# Mutating an antibody Fv against CutA

The starting design was an antibody Fv directed at the divalent-cation tolerance protein CutA. All structures and binding effects described here came from computational prediction, and none was measured.

Target sequence: MKNIIIFITTGSKKEAEVIARDLVGKRLAACVSILPSVESVYTWKGRIQASKECLLIAKTEDRLFLKVEKAVKRLHSYECPEIVAFQLSKGSADYMRWIKESTGD

Starting design: VH: QVQLVQSGAELKKPGSSVKVSCKASGYIGETDNFNWVKQAPGQGLEWIGRILPALGNAHYNQDFKDKATLTVDKSTNTAYMELSSLRSEDTAVYYCARDNDDYFDDWGQGTLVTVSS VL: DIQMTQSPSTLSASVGDRVTITCKASENIGDDLSWYQQKPGKAPKLLIYGASSLFTGVPSRFSGSGSGTDFTLTISSLQPDDFATYYCGQAHKYPHTFGQGTKVEVK

A model of the two together, with the target as the first chain:
């Protein structure tokens, strides 16, 4: 049973908080950490842009990714939000077990 | 458990606009969306978009992006849909519906908008 | 956009018949499918959510099955109240889309 971290970028802290509470409340994530101030730099229409955003770091099981994506998109203000996952190749056994116990039905 | 009551039927001329309301009585959770659905006479159902009252953000079906504008008044639990530049093909019954992950589990009674020259 | 295709478009049946309506999605939607019943002049009414979960207050003669791309609504013994139009709808991604409908009418 593989655990993952999911990065989710939001345009505001209020949006991040609503999404975080929803994911944890539905047991789609064991924990969601919110980094309240992230500056995103990117190219848009040939020009470099910078935006202030929030970053959510959701800790969950790999099998729940699609459910997380659906739940996030239902609430998210962006048409194509950043929702990307990283596999946890290693973690402390107690913490990895807690993720599994805190997610799913 | 939520009752959705929509505004009454509208008869409109081409080129005008109309604003349909949908008032919720009962609990509206922080993740509940108001959805709007079009049903032209004798036709099926077409999703227009949704608005999330907690954040005030909307998401539109691309086919309705230049036609519909969704707003919400959180103080009265009332969602609004404004249709602009009305044409005959906009004649339809328009429904509001709530979702909270149970798909569209509560529907308003519908509002007939008739556009005739 | 996810296209939802229902079969048949119209179905003639008698009270007591077993009625089967199918819905096919143009891509895998897991179990993110609902079935709705609509009578003339009335709003749609949710019957089935999550492909197979019976909504509260809906008679047990209604059942749903399927996952992925192929879904079925079954009415085990048609009652007079069941003559209506039935729609499938997907909530897998935006825009939400519906099948074109299946009218179940008196034979």
């Amino acid at each position: 049973m593989k655990n993952i971290i999911i990065f989710i970028t939001t345009g505001s802290k209020k949006e991040a908080e609503v999404i975080a509470r929803d994911l944890v409340g539905k047991r789609l994530a064991a924990c969601v950490s919110i980094l309240p101030s992230v500056e995103s730099v990117y190219t848009w229409k040939g020009r470099i842009q910078a935006s202030k955003e929030c970053l959510l770091i959701a800790k969950t099981e790999d099998r729940l990714f699609l459910k997380v994506e659906k739940a996030v998109k239902r609430l998210h203000s962006y048409e194509c939000p950043e929702i990307v996952a990283f596999q946890l190749s290693k973690g402390s056994a107690d913490y990895m077990r807690w993720i599994k116990e805190s997610t799913g039905d | 458990q939520v009752q959705l009551v929509q505004s009454g039927a509208e008869l409109k001329k081409p080129g005008s606009s109309v604003k349909v309301s949908c008032k919720a009585s009962g609990y509206i959770g922080e993740t509940d969306n108001f959805n709007w659905v079009k049903q032209a006479p004798g036709q099926g159902l077409e999703w227009i978009g949704r608005i999330l009252p907690a954040l005030g953000n909307a998401h539109y079906n691309q086919d309705f992006k230049d036609k519909a504008t969704l707003t919400v008044d959180k103080s009265t639990n009332t969602a609004y849909m404004e249709l602009s530049s009305l044409r005959s093909e906009d004649t339809a019954v328009y429904y509001c519906a709530r979702d909270n992950d149970d798909y569209f589990d509560d529907w308003g009674q519908g509002t007939l908008v008739t556009v005739s020259s | 956009d996810i296209q939802m295709t229902q079969s048949p478009s119209t179905l003639s049946a008698s009270v007591g018949d077993r009625v089967t309506i199918t819905c096919k999605a143009s891509e895998n939607i897991g179990d993110d499918l609902s079935w709705y019943q609509q009578k003339p002049g009335k709003a749609p009414k949710l019957l089935i959510y999550g492909a197979s979960s019976l909504f509260t207050g809906v008679p047990s003669r209604f059942s749903g099955s399927g996952s992925g791309t192929d879904f079925t609504l079954t009415i085990s013994s048609l009652q007079p109240d069941d003559f209506a139009t039935y729609y499938c709808g997907q909530a897998h991604k935006y825009p939400h889309t519906f099948g074109q409908g299946t009218k179940v009418e008196v034979k």

Numbering is sequential along each chain and follows no antibody scheme.

The Fv sat across a lysine- and arginine-rich helical surface and an adjoining loop. Heavy-chain CDR-H1 lay over target Val18, Arg21 and Asp22, while CDR-H2 reached from target Lys14 to the stretch between Arg74 and Glu79. CDR-H3 formed salt bridges with target Lys26 and Arg74, and the light chain met target Lys70 and Arg74. Each candidate was made from the running best, initially this design, and compared with it.

## Heavy-chain Thr31→Glu and Leu55→Ile

The variant with heavy-chain Thr31→Glu and Leu55→Ile, scored against the target, showed a large loss in predicted affinity. Thr31 had rested against target Asp22 and Leu75, and Leu55 against target Lys14, Glu15 and Val18. The candidate could not be placed reliably, so its contacts were unknown. A glutamate beside Asp22 might be repelled, and isoleucine might fit differently, but the effects could not be separated.

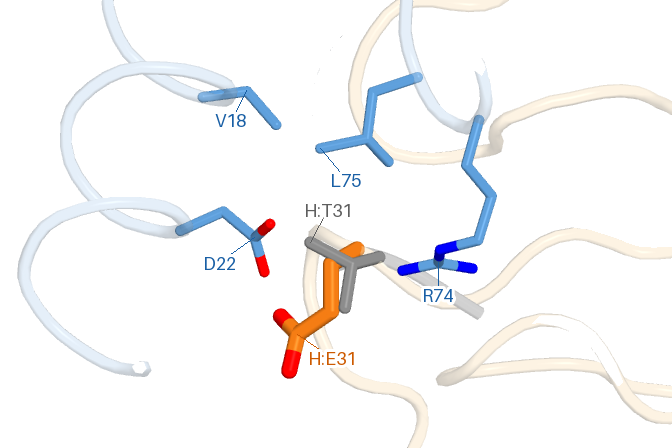
Heavy-chain Thr31→Glu near target Val18, Asp22, Arg74 and Leu75, with the old side chain gray, the new one orange and target residues blue. These views use one predicted model apiece and draw its polar contacts as dashes; a bond that most other predictions lack is treated as absent in the text.

## Heavy-chain Leu52→Phe and Asp99→Glu

According to the structural model, heavy-chain Leu52→Phe with Asp99→Glu left binding essentially unaffected. In CDR-H2, phenylalanine kept leucine's contact with target Leu75 and also reached Arg74. In CDR-H3, the longer acid exchanged a salt bridge to Arg74 for a backbone hydrogen bond. Neighbouring hydrogen bonds shifted, with no net benefit, and neither mutation was kept.

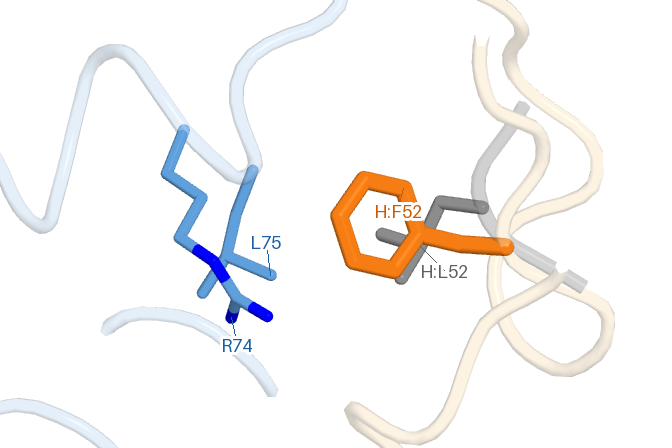
Heavy-chain Leu52→Phe beside target Arg74 and Leu75.

## Heavy-chain Asp101→Ser

With heavy-chain Asp101→Ser, predicted binding came out about equal to the running best. This CDR-H3 position lost its salt bridge to target Lys26, which serine only grazed. Heavy-chain Asn100 gained backbone hydrogen bonds to target Lys26 and Arg74, possibly compensating. Serine was not adopted.

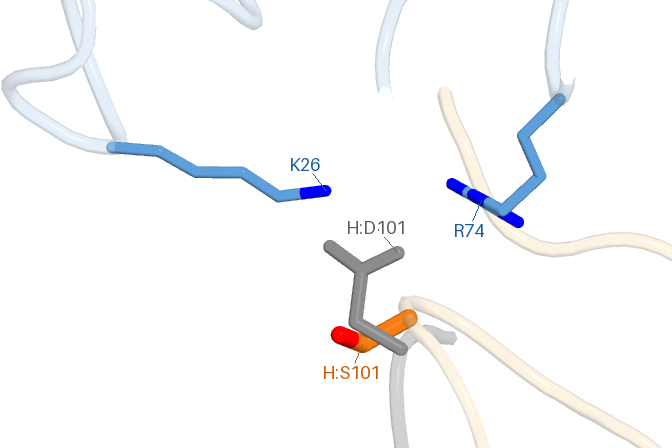
Heavy-chain Asp101→Ser near target Lys26 and Arg74.

## Heavy-chain Asp32→Glu and Leu55→Met

When heavy-chain Asp32→Glu and Leu55→Met were modeled, the complex was strongly destabilized. Asp32, in CDR-H1, had only brushed target Arg74, whereas Leu55 had covered the patch around target Val18. No dependable binding arrangement emerged. Flexible methionine may have covered that patch less well, though the longer acid could also have disturbed its loop.

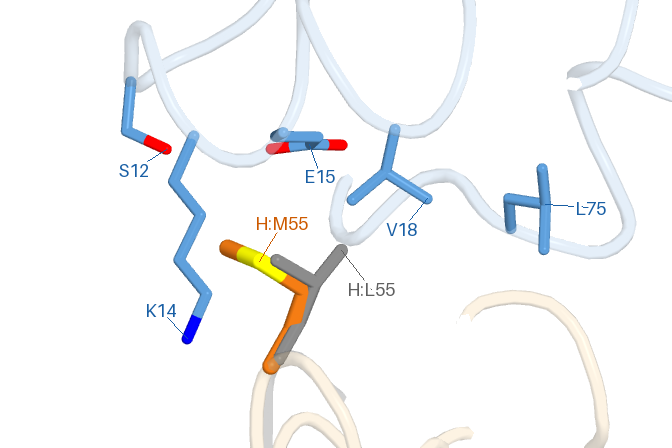
Heavy-chain Leu55→Met near target Lys14, Glu15, Val18 and Leu75.

## Heavy-chain Leu52→Tyr and light-chain Asp32→Tyr

The variant carrying heavy-chain Leu52→Tyr and light-chain Asp32→Tyr was predicted to engage the target far less strongly than the running best did. Its position on the target was uncertain. One mutation removed the CDR-L1 acid paired with target Lys70, and the other put a bulky ring where leucine had met target Leu75. Either could have been costly.

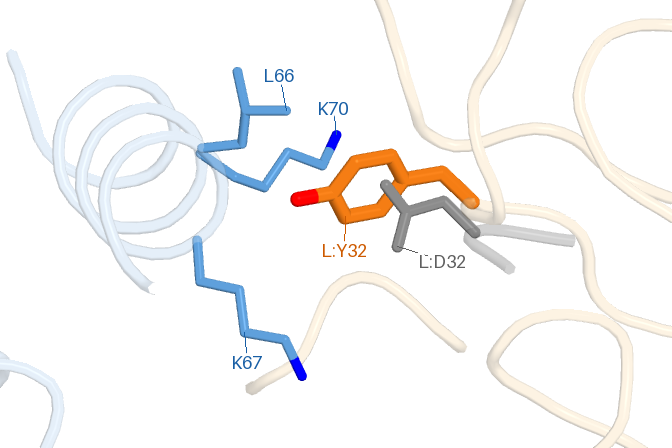
Light-chain Asp32→Tyr near target Leu66, Lys67 and Lys70.

## Heavy-chain Asp101→Lys

Scored against the target, heavy-chain Asp101→Lys gave no real change in predicted affinity and was not kept. The salt bridge to target Lys26 disappeared, and the new lysine made only glancing contact with Lys26 and Arg74. That even a charge reversal was tolerated suggested the bridge contributed little, as is common for solvent-exposed ion pairs.

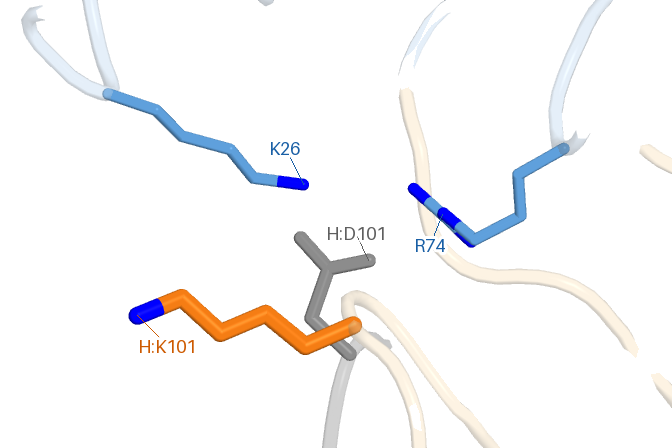
Heavy-chain Asp101→Lys near target Lys26 and Arg74.

## Heavy-chain Leu55→Pro and light-chain Tyr94→Asn

In the structural model, heavy-chain Leu55→Pro with light-chain Tyr94→Asn sharply decreased binding, leaving no trustworthy pose. Proline restricts the backbone and lacks the reach that leucine had toward target Val18. Asparagine removed the CDR-L3 ring that had lain against target Arg74. Both plausibly gave up useful contact surface.

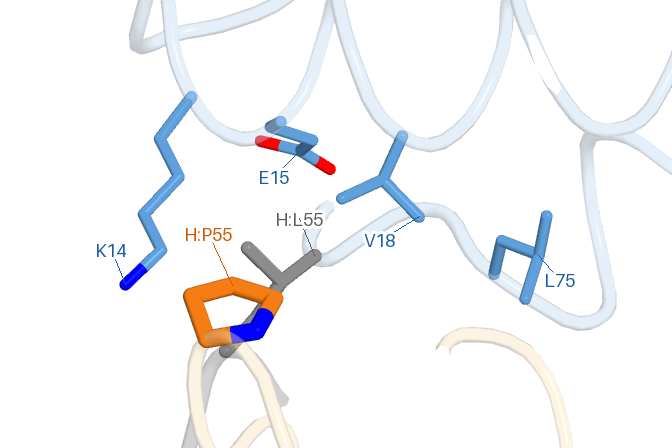
Heavy-chain Leu55→Pro near target Lys14, Glu15, Val18 and Leu75.

## Heavy-chain Thr31→Leu and light-chain Asp32→Lys

With heavy-chain Thr31→Leu and light-chain Asp32→Lys, computed binding came out much weaker than for the running best. The model could not settle on an interface. Leucine may have crowded threonine's place beside target Asp22, while lysine replaced a salt-bridge partner of target Lys70 with a like charge.

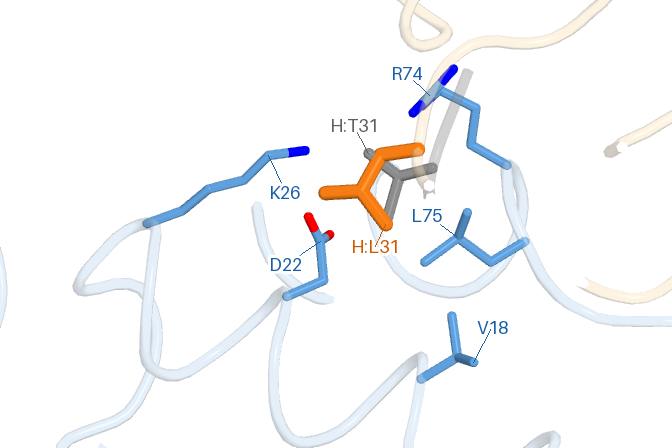
Heavy-chain Thr31→Leu, laid onto the earlier design's pose, near target Asp22, Arg74 and Leu75.

## Heavy-chain Glu30→Asp and Thr31→Ser

When heavy-chain Glu30→Asp and Thr31→Ser were modeled, the stability of the complex was largely unaffected. The shorter acid lost the salt bridge to target Arg21 and most of its contact with Val18. Serine no longer leaned on target Leu75, but kept the backbone hydrogen bond to Arg74 and added a hydrogen bond to Asp22. Gains and losses may have cancelled, and the running best stood.

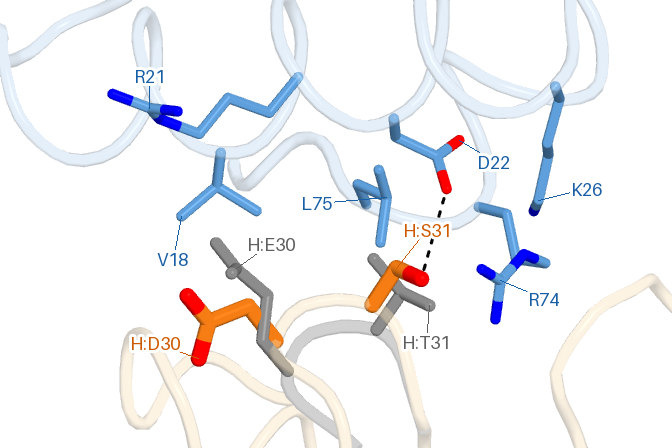
Heavy-chain Glu30→Asp and Thr31→Ser near target Val18, Arg21, Asp22 and Arg74.

## Heavy-chain Thr31→Ser and light-chain Ala91→Asp

The variant with heavy-chain Thr31→Ser and light-chain Ala91→Asp was predicted to engage the target more strongly than the running best did. Serine again hydrogen-bonded to target Asp22, this time with heavy-chain Glu30 intact. In CDR-L3, alanine had scarcely reached target Lys70, but aspartate lay against it, forming a salt bridge and a backbone hydrogen bond. Both side chains complemented their partners chemically, although their shares of the gain were unknown. This candidate became the running best.

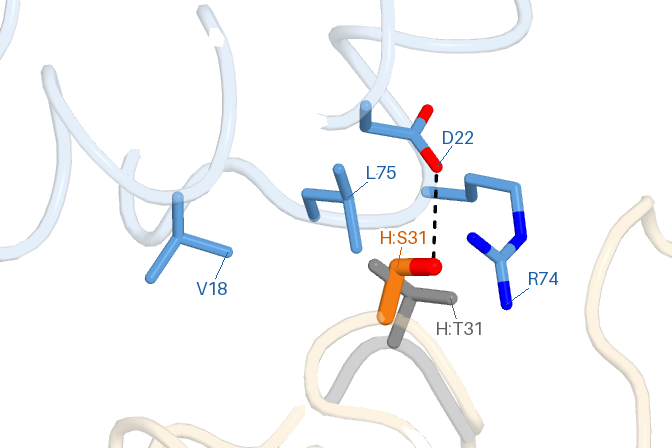
Heavy-chain Thr31→Ser near target Val18, Asp22, Arg74 and Leu75.

## Heavy-chain Asn33→Lys and Arg50→Leu

Scoring heavy-chain Asn33→Lys with Arg50→Leu against the target showed a large loss in predicted affinity. Asn33 had hydrogen-bonded to the backbone of target Arg74, and Arg50 to that of Arg74 and His76. Lysine merely rested against Arg74, and leucine made no lasting contact. A new salt bridge from heavy-chain Asp102 to Arg74 evidently did not compensate. Backbone carbonyls at the end of a helix often need hydrogen-bond donors, which the original pair probably supplied.

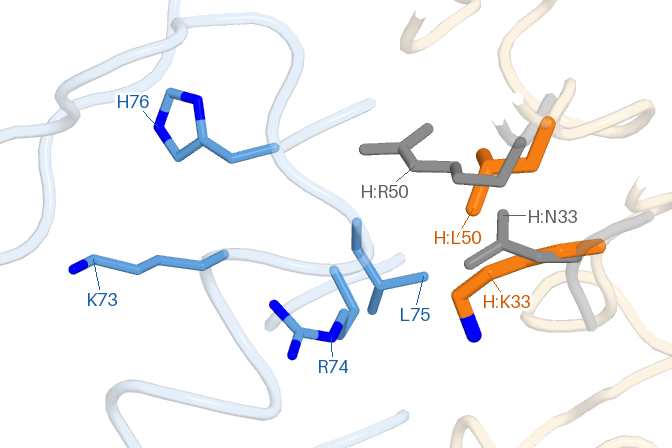
Heavy-chain Asn33→Lys and Arg50→Leu near target Lys73, Arg74, Leu75 and His76.

## Heavy-chain Leu52→Phe

According to the structural model, heavy-chain Leu52→Phe on its own decreased binding. The ring again touched target Arg74 as well as Leu75, but heavy-chain Asn33 and Arg50 lost their hydrogen bonds to the target backbone, and Arg50 sat near the like-charged Arg74. The extra bulk apparently disturbed its polar neighbours. The earlier, neutral result had involved a different background and an accompanying mutation, either of which could have masked this cost.

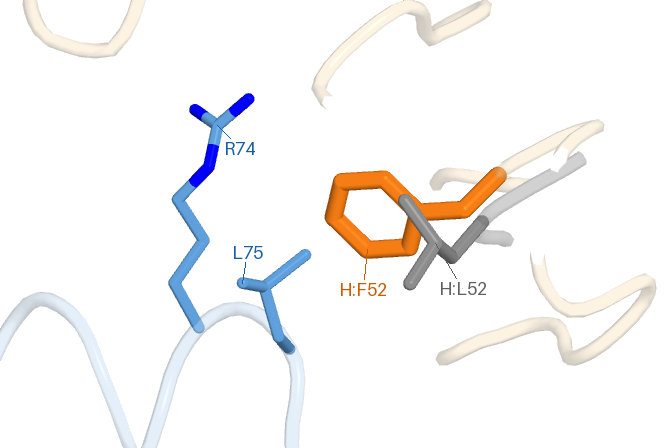
Heavy-chain Leu52→Phe against target Arg74 and Leu75.

## Light-chain Asp91→Ser and Tyr94→Phe

With light-chain Asp91→Ser and Tyr94→Phe, predicted binding came out far weaker than for the running best. Serine gave up the salt bridge and hydrogen bond to target Lys70. Tyrosine had lightly touched target Lys73 and Arg74, and phenylalanine brushed only Lys73. Heavy-chain Asn33 and Arg50 also lost hydrogen bonds. The result fitted a role for the acid at position 91, though the missing tyrosine hydroxyl could have mattered too.

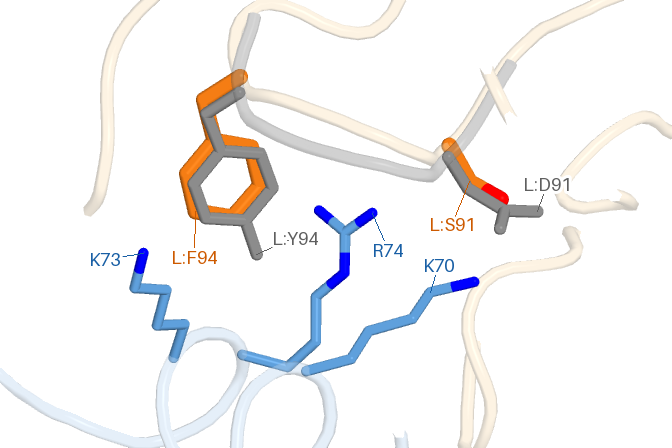
Light-chain Asp91→Ser and Tyr94→Phe near target Lys70, Lys73 and Arg74.

## Heavy-chain Asp101→Thr

When heavy-chain Asp101→Thr was modeled, the complex was stabilized, and the candidate became the running best. Threonine lost the salt bridge to target Lys26 and only skimmed Lys26 and Arg74, much as serine and lysine had in the starting design. The contacts did not explain the gain. Threonine's branched side chain might have favored a useful loop shape.

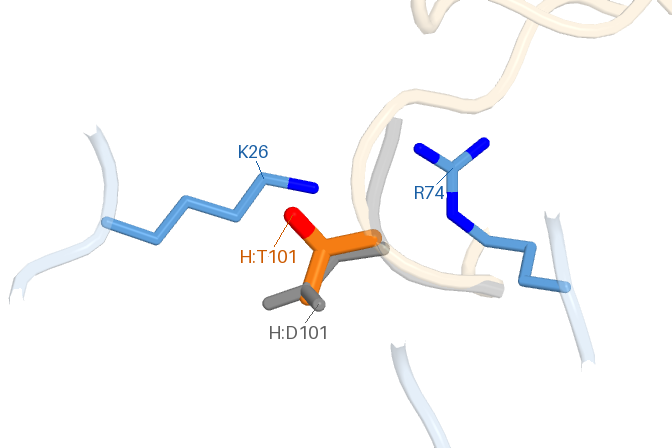
Heavy-chain Asp101→Thr near target Lys26 and Arg74.

## Heavy-chain Asp105→Glu and light-chain His92→Arg

The variant with heavy-chain Asp105→Glu and light-chain His92→Arg engaged the target more strongly in the model than the running best did. Neither acid at CDR-H3 position 105 contacted the target consistently. In CDR-L3, histidine had grazed target Lys70, and arginine also grazed Leu66. Elsewhere, heavy-chain Arg50 and Asn57 gained hydrogen bonds to the backbone of target Lys73 and His76, respectively, and light-chain Asp91 settled more closely against Lys70. The benefit therefore seemed indirect. Both mutations were carried forward.

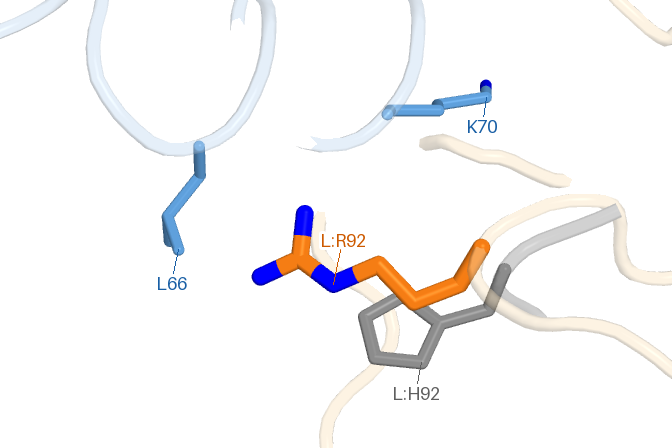
Light-chain His92→Arg near target Leu66 and Lys70.

## Heavy-chain Leu52→Ile and Ala54→Val

Heavy-chain Leu52→Ile with Ala54→Val, scored against the target, gave a loss in predicted affinity. Position 52 still contacted target Leu75, and position 54 kept its backbone hydrogen bond to target Lys14. However, heavy-chain Asn57 lost its bonds to the backbone of target Leu75 and His76. Branching close to the main chain may have shifted CDR-H2.

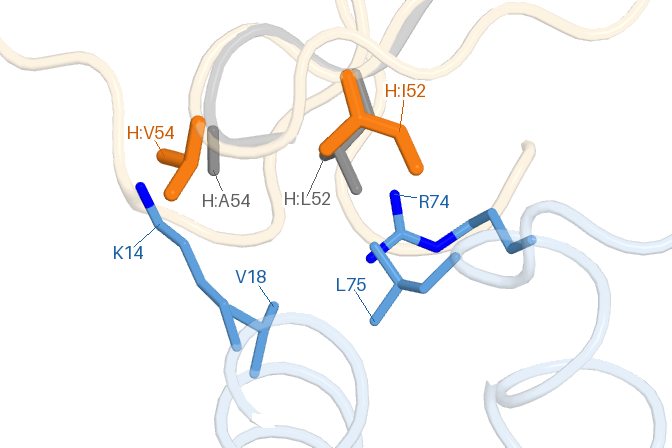
Heavy-chain Leu52→Ile and Ala54→Val near target Lys14, Val18, Arg74 and Leu75.

## Heavy-chain Asp102→Glu and light-chain Arg92→Lys

According to the structural model, heavy-chain Asp102→Glu with light-chain Arg92→Lys decreased binding. Glutamate lay against target Lys70 and Arg74 as aspartate had, while lysine lost arginine's faint contact with target Leu66. Heavy-chain Asn57 also lost its bond to the backbone of target His76. Both charges were preserved, so side-chain shape probably mattered, but the contacts offered no clear cause.

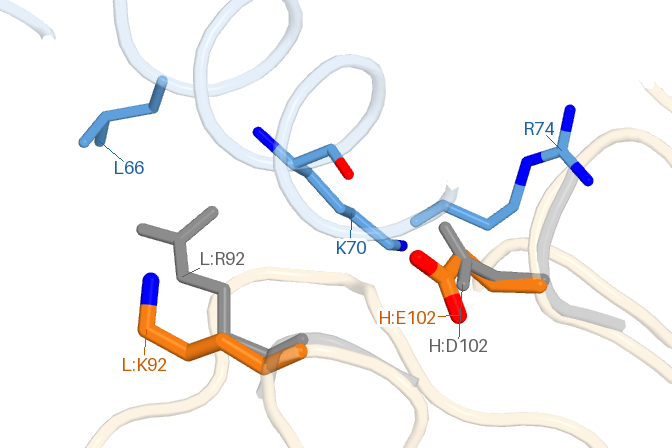
Heavy-chain Asp102→Glu and light-chain Arg92→Lys near target Leu66, Lys70 and Arg74.

## Heavy-chain Leu52→Ile

With heavy-chain Leu52→Ile alone, computed binding came out weaker than for the running best. Contact with target Leu75 persisted, but heavy-chain Arg50 and Asn57 lost their bonds to the backbone of target Lys73 and His76, respectively. Isoleucine thus sufficed for a loss without Ala54→Val. Leucine's shape appeared to leave its neighbours best placed for hydrogen bonding.

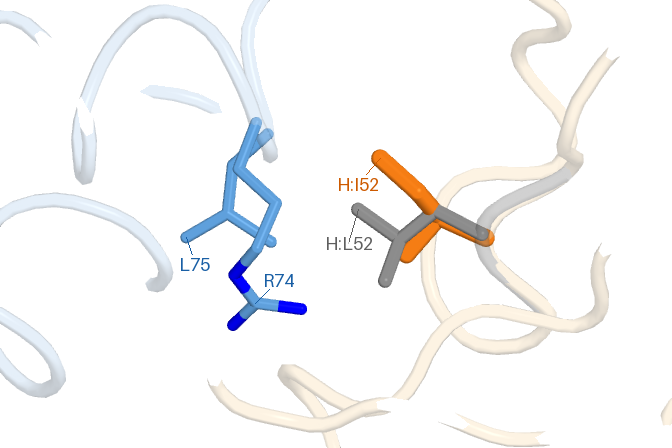
Heavy-chain Leu52→Ile beside target Arg74 and Leu75.

## What CutA wants from a binder

The best design overall carried heavy-chain Thr31→Ser, Asp101→Thr and Asp105→Glu, with light-chain Ala91→Asp and His92→Arg. It was predicted to bind far better than the starting design, with a confidently modeled interface.

Final design: VH: QVQLVQSGAELKKPGSSVKVSCKASGYIGESDNFNWVKQAPGQGLEWIGRILPALGNAHYNQDFKDKATLTVDKSTNTAYMELSSLRSEDTAVYYCARDNTDYFEDWGQGTLVTVSS VL: DIQMTQSPSTLSASVGDRVTITCKASENIGDDLSWYQQKPGKAPKLLIYGASSLFTGVPSRFSGSGSGTDFTLTISSLQPDDFATYYCGQDRKYPHTFGQGTKVEVK

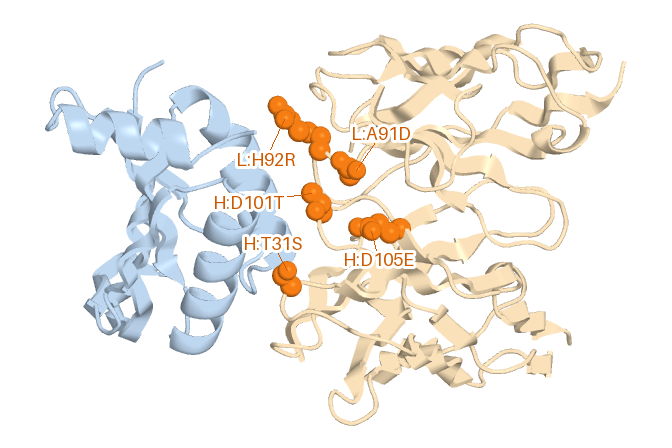
The whole final complex, with the target pale blue, the binder pale orange and side chains that differ from the start as orange spheres.

The predictions favored hydrogen bonds to the target backbone from Lys73 to His76, supplied by heavy-chain Asn33, Arg50 and Asn57. They also favored acids facing particular positive charges: light-chain Asp32 and Asp91 at target Lys70, with heavy-chain Glu30 at Arg21 and Asp99 at Arg74 retained from the start. Target Lys26 needed no acid at heavy-chain 101, where threonine did best.

Beside target Asp22, the predictions favored a small hydroxyl side chain at heavy-chain 31. Leucine fared best at heavy-chain 52, against target Leu75, and at 55, over Val18, as did tyrosine at light-chain 94, beside Arg74. Apart from heavy-chain 52 and 101, these preferences rested on paired mutations and were less certain.

The changes to avoid, on these predictions, were larger side chains at heavy-chain 31, rings or isoleucine at heavy-chain 52, removal of the acids around target Lys70, and substitutions that kept their own contacts while costing neighbouring residues their hydrogen bonds to the target backbone.